How does a protein grip a surface made largely of threonines, glycines and small nonpolar side chains, dotted with aspartates? It must cover the nonpolar patches without stranding polar groups that would otherwise be in water. That is the problem posed by the strands and loops of this site on a cadherin-like domain-containing protein from Flavobacteriaceae. The binder is a nanobody with three variable loops, CDR1 to CDR3. All structures and binding effects here are computed, not measured, and may be mistaken.

Target: MTVTPVTDDLEDLDENLTTSEDVTLTGDLFDNLTDADSSSHTLTGATVDANGDGTATVLPLGVATALTDAAGNPIGDITVNADGSFEFDPAPNYNGPVPTVGYDIVDNNDPTDVDSSMLDITVTPVTDDLEDFR

Starting nanobody: QVQLQESGGGLVQPGGSLRLSCAASGRTELFFLMSWFRQAPGKEREFVATASWDGDITFYADSVQGRFTVSRDNAKNTVYLQMNSLKPEDTAVYYCAIYIGFGERGRYDYWGQGTQVTVSS

A model of the two together, with the target as the first chain:
Amino acid sequence: MTVTPVTDDLEDLDENLTTSEDVTLTGDLFDNLTDADSSSHTLTGATVDANGDGTATVLPLGVATALTDAAGNPIGDITVNADGSFEFDPAPNYNGPVPTVGYDIVDNNDPTDVDSSMLDITVTPVTDDLEDFR
Amino acid sequence: QVQLQESGGGLVQPGGSLRLSCAASGRTELFFLMSWFRQAPGKEREFVATASWDGDITFYADSVQGRFTVSRDNAKNTVYLQMNSLKPEDTAVYYCAIYIGFGERGRYDYWGQGTQVTVSS
Repeated sequence: MTVTPVTDDLEDLDENLTTSEDVTLTGDLFDNLTDADSSSHTLTGATVDANGDGTATVLPLGVATALTDAAGNPIGDITVNADGSFEFDPAPNYNGPVPTVGYDIVDNNDPTDVDSSMLDITVTPVTDDLEDFR
Repeated sequence: QVQLQESGGGLVQPGGSLRLSCAASGRTELFFLMSWFRQAPGKEREFVATASWDGDITFYADSVQGRFTVSRDNAKNTVYLQMNSLKPEDTAVYYCAIYIGFGERGRYDYWGQGTQVTVSS
């Protein structure tokens, strides 16, 4: 992440995250904001290609939404919340990319200061070493 | 390709109420923020209120908090501004604006032509 001087402009860096097959991923989309320490923020909208047809549609906030590929095979469930928290629960045995979640953020102290960013998740295959036998 | 049409402005006495409407047409499926701004003569345009897609998330300028209520009806692609306890300093042209999200710009993409609100005895 690049640290910038304090400005009125809100900047969020795109999120590129990885989880293991069958491991729920949680996080906070506000962790990488360039202005995070100076004000509070709200996530005001999100989109995702939920059915693999190449078209992103509105992702309801606070609701677990099932994601599938174009053939209808499950990818997992995604929940994105107005407080910037999110959860992705991979479908059983799924590995590979998760459809990109686009989202918008507003500075609660300056609602004209808005920005857009992306969340990309990749699910990696589980190996025996990932069971923490060591 | 989005057009915005404001309505509901007019002349009202101090302490009165008005309800503004802004109907959006065109490609409307990703209107994440629908907002009201105003511009009084000789002043810069200022933020008034905004509502998120589902209407559950709202923001207000300090000067209107508690007096104005923003709401939206996504079936009609319309945002409303209920203005109560109006004061002469609320006199301005009120503009509707839309932030589409995931645009190439971190700013409001579309603006209406404005509707005049005048608060005078």

Numbering runs sequentially along each chain, not by an antibody scheme. Each round alters the running best and is compared with it. Replacements are always in the binder.

## Round 1: Position 53

What does tyrosine in place of Trp53, in CDR2, do?

Result: Predicted affinity rises, and the replacement is kept. Both rings rest against the target's Val58, so the contacts alone do not explain the gain. The smaller ring may simply fit more easily.

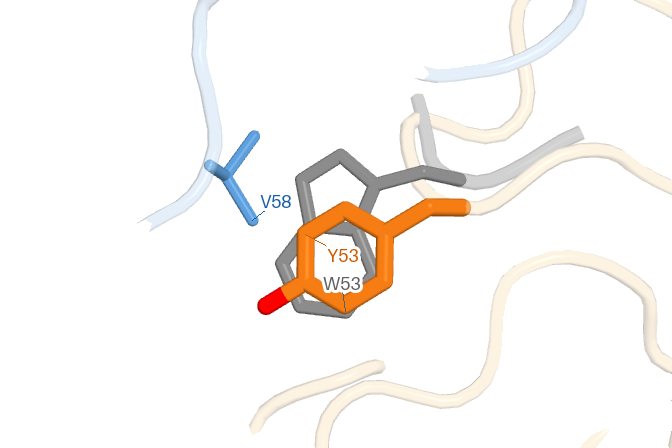
Tyrosine replacing Trp53 beside target Val58, with the old side chain gray, the new one orange and target residues blue. Throughout, dashed lines are the polar contacts of just the one model drawn; the text follows the consensus of the predictions, so the two can differ.

## Round 2: Positions 59, 99 and 105

What follows from tyrosine in place of Phe59 in CDR2, with serine for Tyr99 and lysine for Arg105 in CDR3?

Result: Predicted affinity falls sharply, and no reliable bound structure emerges. In the running best, Phe59 covers the target's Thr42, Thr44, Val106, Asn108 and Pro111. Tyr99 lies against target Asp104 and Val114 and hydrogen-bonds to Ser116, while Arg105 touches Asp115. Any of these could be the costly one to change.

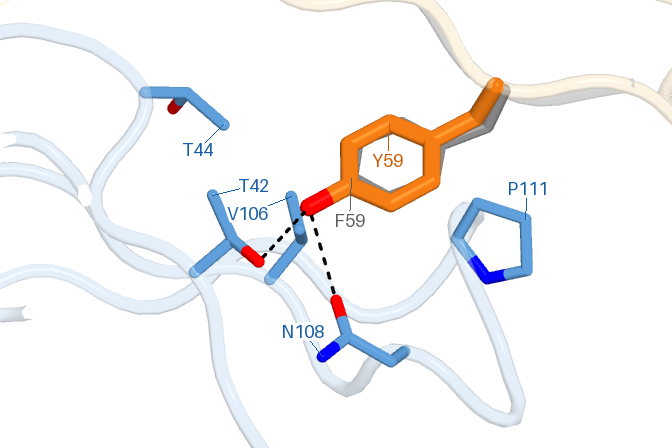
Tyrosine replacing Phe59, with target Thr42, Thr44, Val106, Asn108 and Pro111.

## Round 3: Positions 53, 59 and 108

How does the binder fare with phenylalanine in place of Tyr53, tyrosine for Phe59 and lysine for CDR3's Tyr108?

Result: There is a large fall in predicted affinity, again without a trustworthy pose. Tyr53 normally meets target Val58, and Tyr108 only grazes Pro111. Tyrosine at 59 is shared with round 2, suggesting that its hydroxyl suits that partly nonpolar patch poorly.

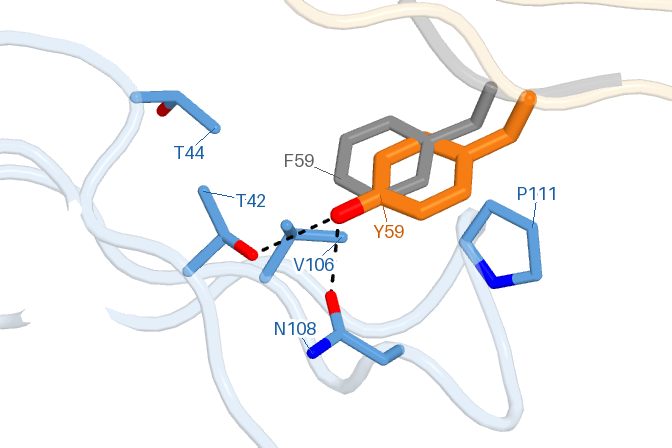
Tyrosine replacing Phe59 among target Thr42, Thr44, Val106, Asn108 and Pro111.

## Round 4: Positions 99 and 101

What about phenylalanine in place of Tyr99 and aspartate in place of Gly101, both in CDR3?

Result: Predicted affinity falls steeply, and the binder's placement becomes uncertain. Phenylalanine lacks the hydroxyl with which Tyr99 can bond to target Ser116. Gly101 just brushes target Asp104 and Ser116, so aspartate there could bring two negative charges together. Either change may be responsible.

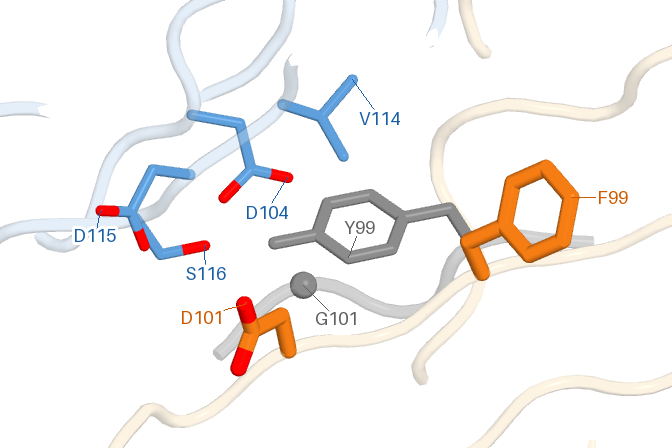
Phenylalanine for Tyr99 and aspartate for Gly101, overlaid on the earlier pose with target Asp104, Val114, Asp115 and Ser116.

## Round 5: Position 52

Does asparagine in place of Ser52, in CDR2, make a difference?

Result: Predicted affinity rises, and Asn52 joins the running best. Serine scarcely reaches the target's Thr44, whereas asparagine lies against it and hydrogen-bonds to its backbone. The longer polar side chain probably helps by bridging that gap.

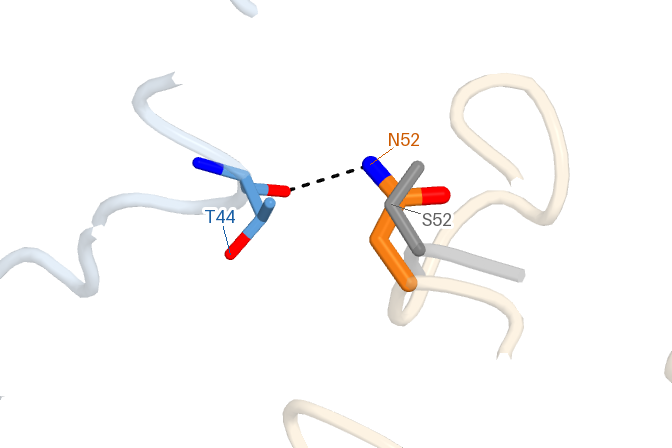
Asparagine replacing Ser52 beside target Thr44.

## Round 6: Positions 32 and 99

What comes of leucine in place of CDR1's Phe32, together with arginine in place of Tyr99?

Result: The pair raises predicted affinity, and both are carried forward. Phe32 spans the target's Ala46, Thr47 and Asp104, while leucine keeps only Thr47. Arg99 retains tyrosine's contact with target Val114 and a hydrogen bond to Ser116. It loses the bond to the Ser116 backbone but adds a salt bridge to Asp104. That charge pairing is a plausible source of the gain, though neither replacement is tested alone.

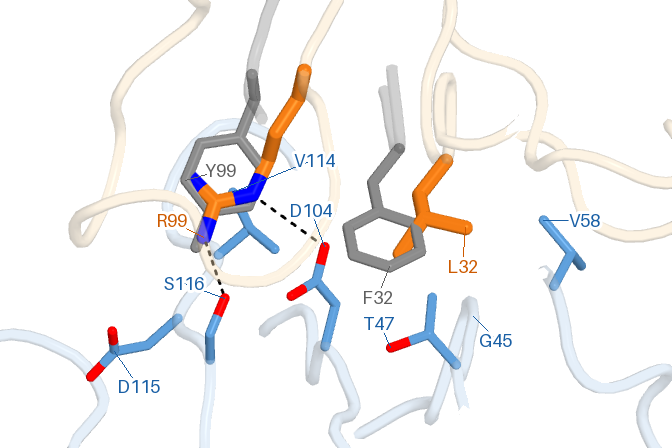
Arginine for Tyr99 and leucine for Phe32, with target residues including Thr47, Asp104, Val114 and Ser116.

## Round 7: Positions 29, 33 and 59

What happens with phenylalanine in place of Glu29 and tyrosine in place of Leu33, both in CDR1, plus tyrosine for Phe59?

Result: Predicted affinity falls a long way, leaving no dependable model of the complex. Glu29 only skims target Val58, and Leu33 sits on Val114, where a ring might be crowded. Tyrosine at 59 has now accompanied three large losses. That makes it a strong suspect, although it never appears by itself.

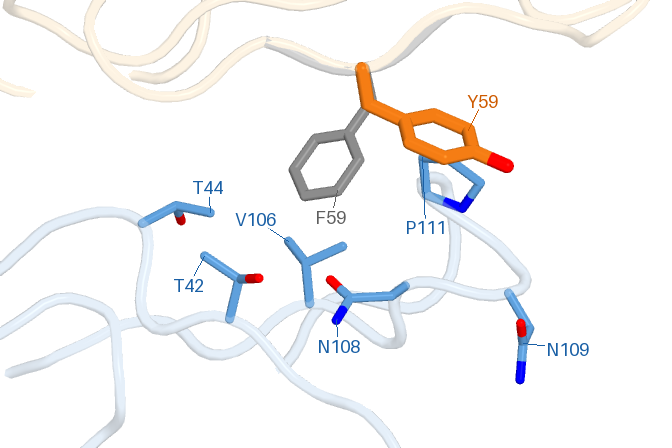
Tyrosine replacing Phe59, overlaid on the earlier pose with target residues including Thr42, Val106, Asn108 and Pro111.

## Round 8: Position 29

Does aspartate in place of Glu29 matter?

Result: Predicted affinity is essentially unchanged, and Glu29 stays. The shorter side chain keeps the charge and gives up only a faint touch on target Val58, which appears to contribute little.

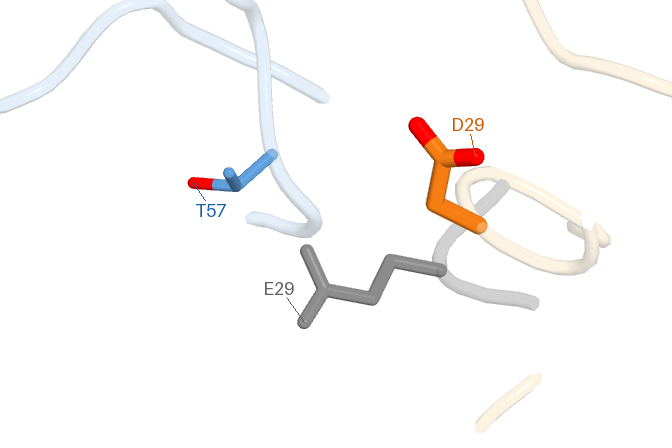
Aspartate replacing Glu29 near target Thr57.

## Round 9: Positions 31, 56 and 103

What is the effect of isoleucine in place of Phe31, alanine for Asp56 and serine for Gly103, one in each CDR?

Result: Predicted affinity rises, and all three enter the running best. Ile31 lightly touches target Val58, where phenylalanine has no lasting contact. Position 56 stays off the target, and the backbone at 103 bonds to target Ser116 as before. The clearer changes are nearby: binder Leu32 and Tyr53 both gain target Gly45, and Tyr53 also reaches Pro60. The loops may settle more closely, but no single replacement can be credited.

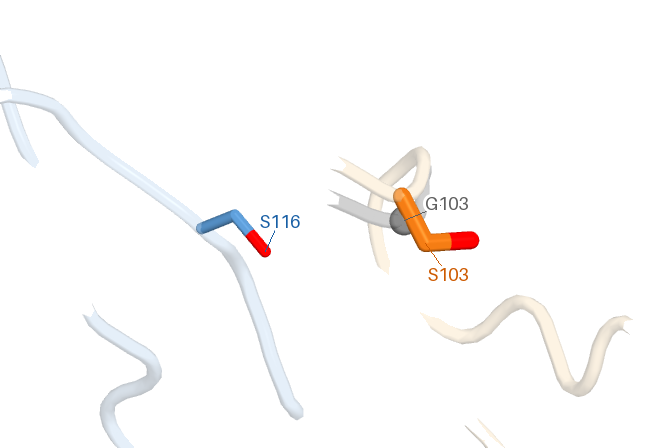
Serine replacing Gly103 beside target Ser116.

## Round 10: Positions 53, 59 and 99

Where do leucine in place of Tyr53, proline for Phe59 and serine for Arg99 leave the design?

Result: Predicted affinity falls drastically, and no credible pose is found. In the running best, Tyr53 spreads across the target's Gly45, Val58, Pro60 and Leu61 and hydrogen-bonds to the Leu61 backbone. Leucine cannot supply that bond, proline offers far less surface than Phe59, and serine cannot form Arg99's salt bridge. Their separate costs are unknown.

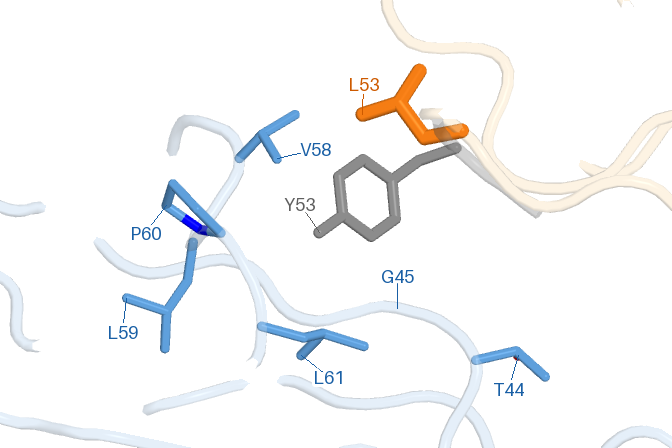
Leucine replacing Tyr53, with target residues including Gly45, Val58, Pro60 and Leu61.

## Round 11: Position 32

How does proline in place of Leu32 affect the design?

Result: This single replacement brings a large fall in predicted affinity. Leucine covers the target's Gly45, Thr47 and Asp104, but proline meets Val58 instead, as does binder Leu30. In CDR3, Ser103 and Arg105 lose their backbone hydrogen bonds to target Ser116 and Asp115. Proline's constrained backbone probably reshapes CDR1 and shifts the wider interface.

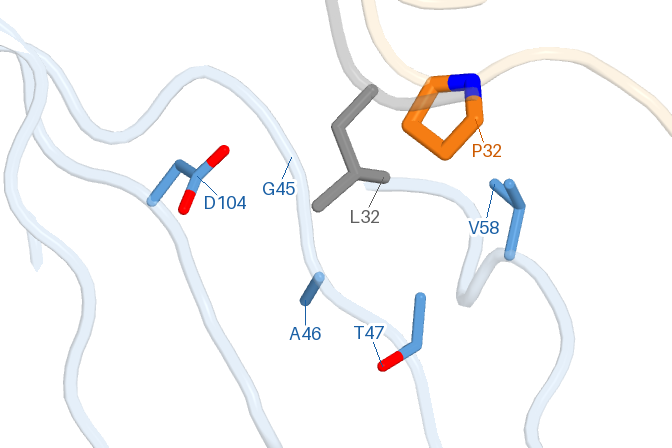
Proline replacing Leu32, with target Gly45, Ala46, Thr47, Val58 and Asp104.

## Round 12: Position 33

And aspartate in place of Leu33?

Result: Predicted affinity falls. A nonpolar contact with target Val114 gives way to a negative charge close to target Asp104, and the two probably repel. Binder Tyr53 also loses target Gly45, while the backbones of binder Arg105 and Gly106 lose their hydrogen bonds to target Asp115 and Val114.

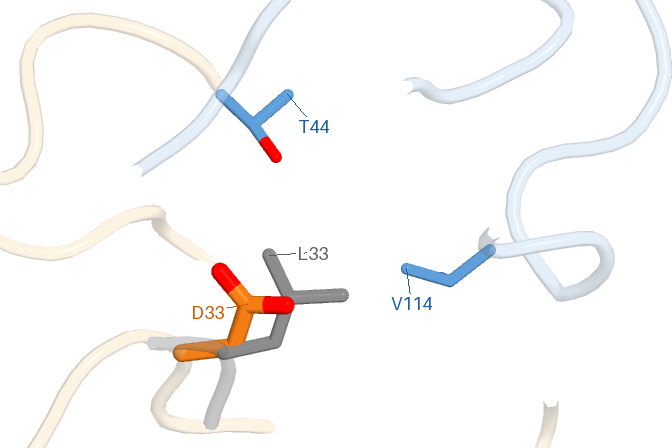
Aspartate replacing Leu33, with target Thr44 and Val114.

## Round 13: Positions 52, 53 and 56

What if CDR2 takes serine in place of Asn52, alanine for Tyr53 and aspartate for Ala56?

Result: Down goes predicted affinity. Serine touches target Thr44 but lacks asparagine's bond to its backbone. Alanine trades Tyr53's broad coverage and hydrogen bond for glancing contact with target Thr44 and Val58. Position 56 still has no steady partner. Although binder Leu33 gains Thr44, the losses at 52 and 53 likely outweigh it.

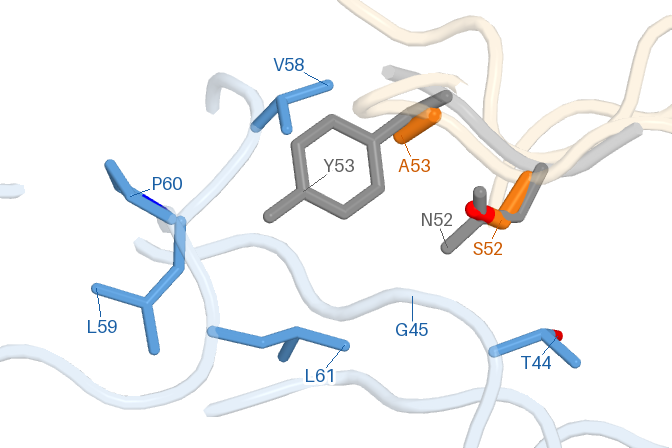
Alanine for Tyr53 and serine for Asn52, with target residues including Thr44, Val58, Pro60 and Leu61.

## Round 14: Positions 32, 53 and 105

What results from tyrosine in place of Leu32, serine for Tyr53 and proline for Arg105?

Result: Predicted affinity falls heavily. Tyr32 actually extends leucine's contacts to target Ala46 and Tyr103, and hydrogen-bonds to target Thr47 and the backbone of Gly102. Ser53 bonds to the target's Thr44 backbone but abandons the patch around Pro60. Pro105, lacking an amide hydrogen, loses the backbone bond to target Asp115, and binder Ser103 loses its bond to Ser116. The new hydrogen bonds apparently cannot repay these losses.

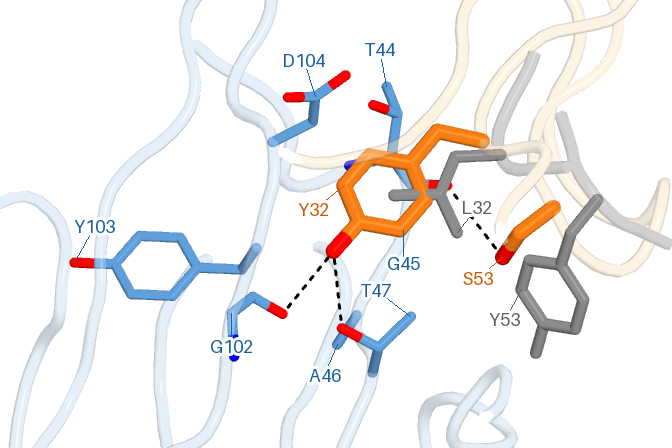
Tyrosine for Leu32 and serine for Tyr53, with target residues including Thr44, Thr47, Gly102 and Tyr103.

## Round 15: Positions 32 and 53

What do phenylalanine in place of Leu32 and alanine in place of Tyr53 do together?

Result: The combination lowers predicted affinity. Phe32 adds contact with target Ala46 and Tyr103, but Ala53 hardly reaches Val58, and binder Leu33 loses Val114. Alanine at 53 also features in round 13's decline, pointing to the missing tyrosine, though Phe32 may contribute.

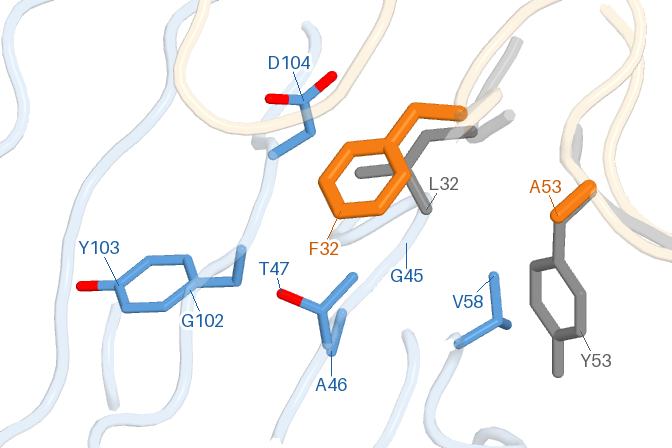
Phenylalanine for Leu32 and alanine for Tyr53, with target residues including Ala46, Thr47, Val58 and Tyr103.

## What this target wants

The best design overall comes from round 9 and carries Ile31, Leu32, Asn52, Tyr53, Ala56, Arg99 and Ser103. Its predicted affinity is far above the starting design's, and its interface is modelled with confidence.

Final nanobody: QVQLQESGGGLVQPGGSLRLSCAASGRTELILLMSWFRQAPGKEREFVATANYDGAITFYADSVQGRFTVSRDNAKNTVYLQMNSLKPEDTAVYYCAIRIGFSERGRYDYWGQGTQVTVSS

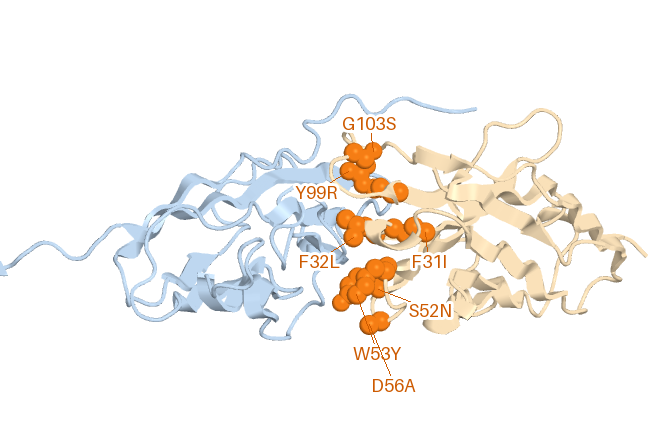
The final complex, with the target pale blue, the binder pale orange and side chains that differ from the start as orange spheres.

In CDR2, the predictions favor asparagine at 52 to reach the target's Thr44 backbone, tyrosine at 53 to span Val58, Pro60 and Leu61, and phenylalanine at 59 over Val106 and Pro111. In CDR1, they favor nonpolar leucines at 32 and 33, against target Thr47 and Val114. In CDR3, they favor arginine at 99 to pair with target Asp104, and a backbone at 103, 105 and 106 free to hydrogen-bond along the target strand from Val114 to Ser116. Binder Phe37, Phe47, Ile57 and Phe102 add nonpolar contacts but are never varied.

The predictions most directly disfavor proline at 32 and negative charge at 33, near target Asp104. On the weaker evidence of combined replacements, they also argue against small side chains at 53, tyrosine or proline at 59, serine or phenylalanine at 99, and proline at 105.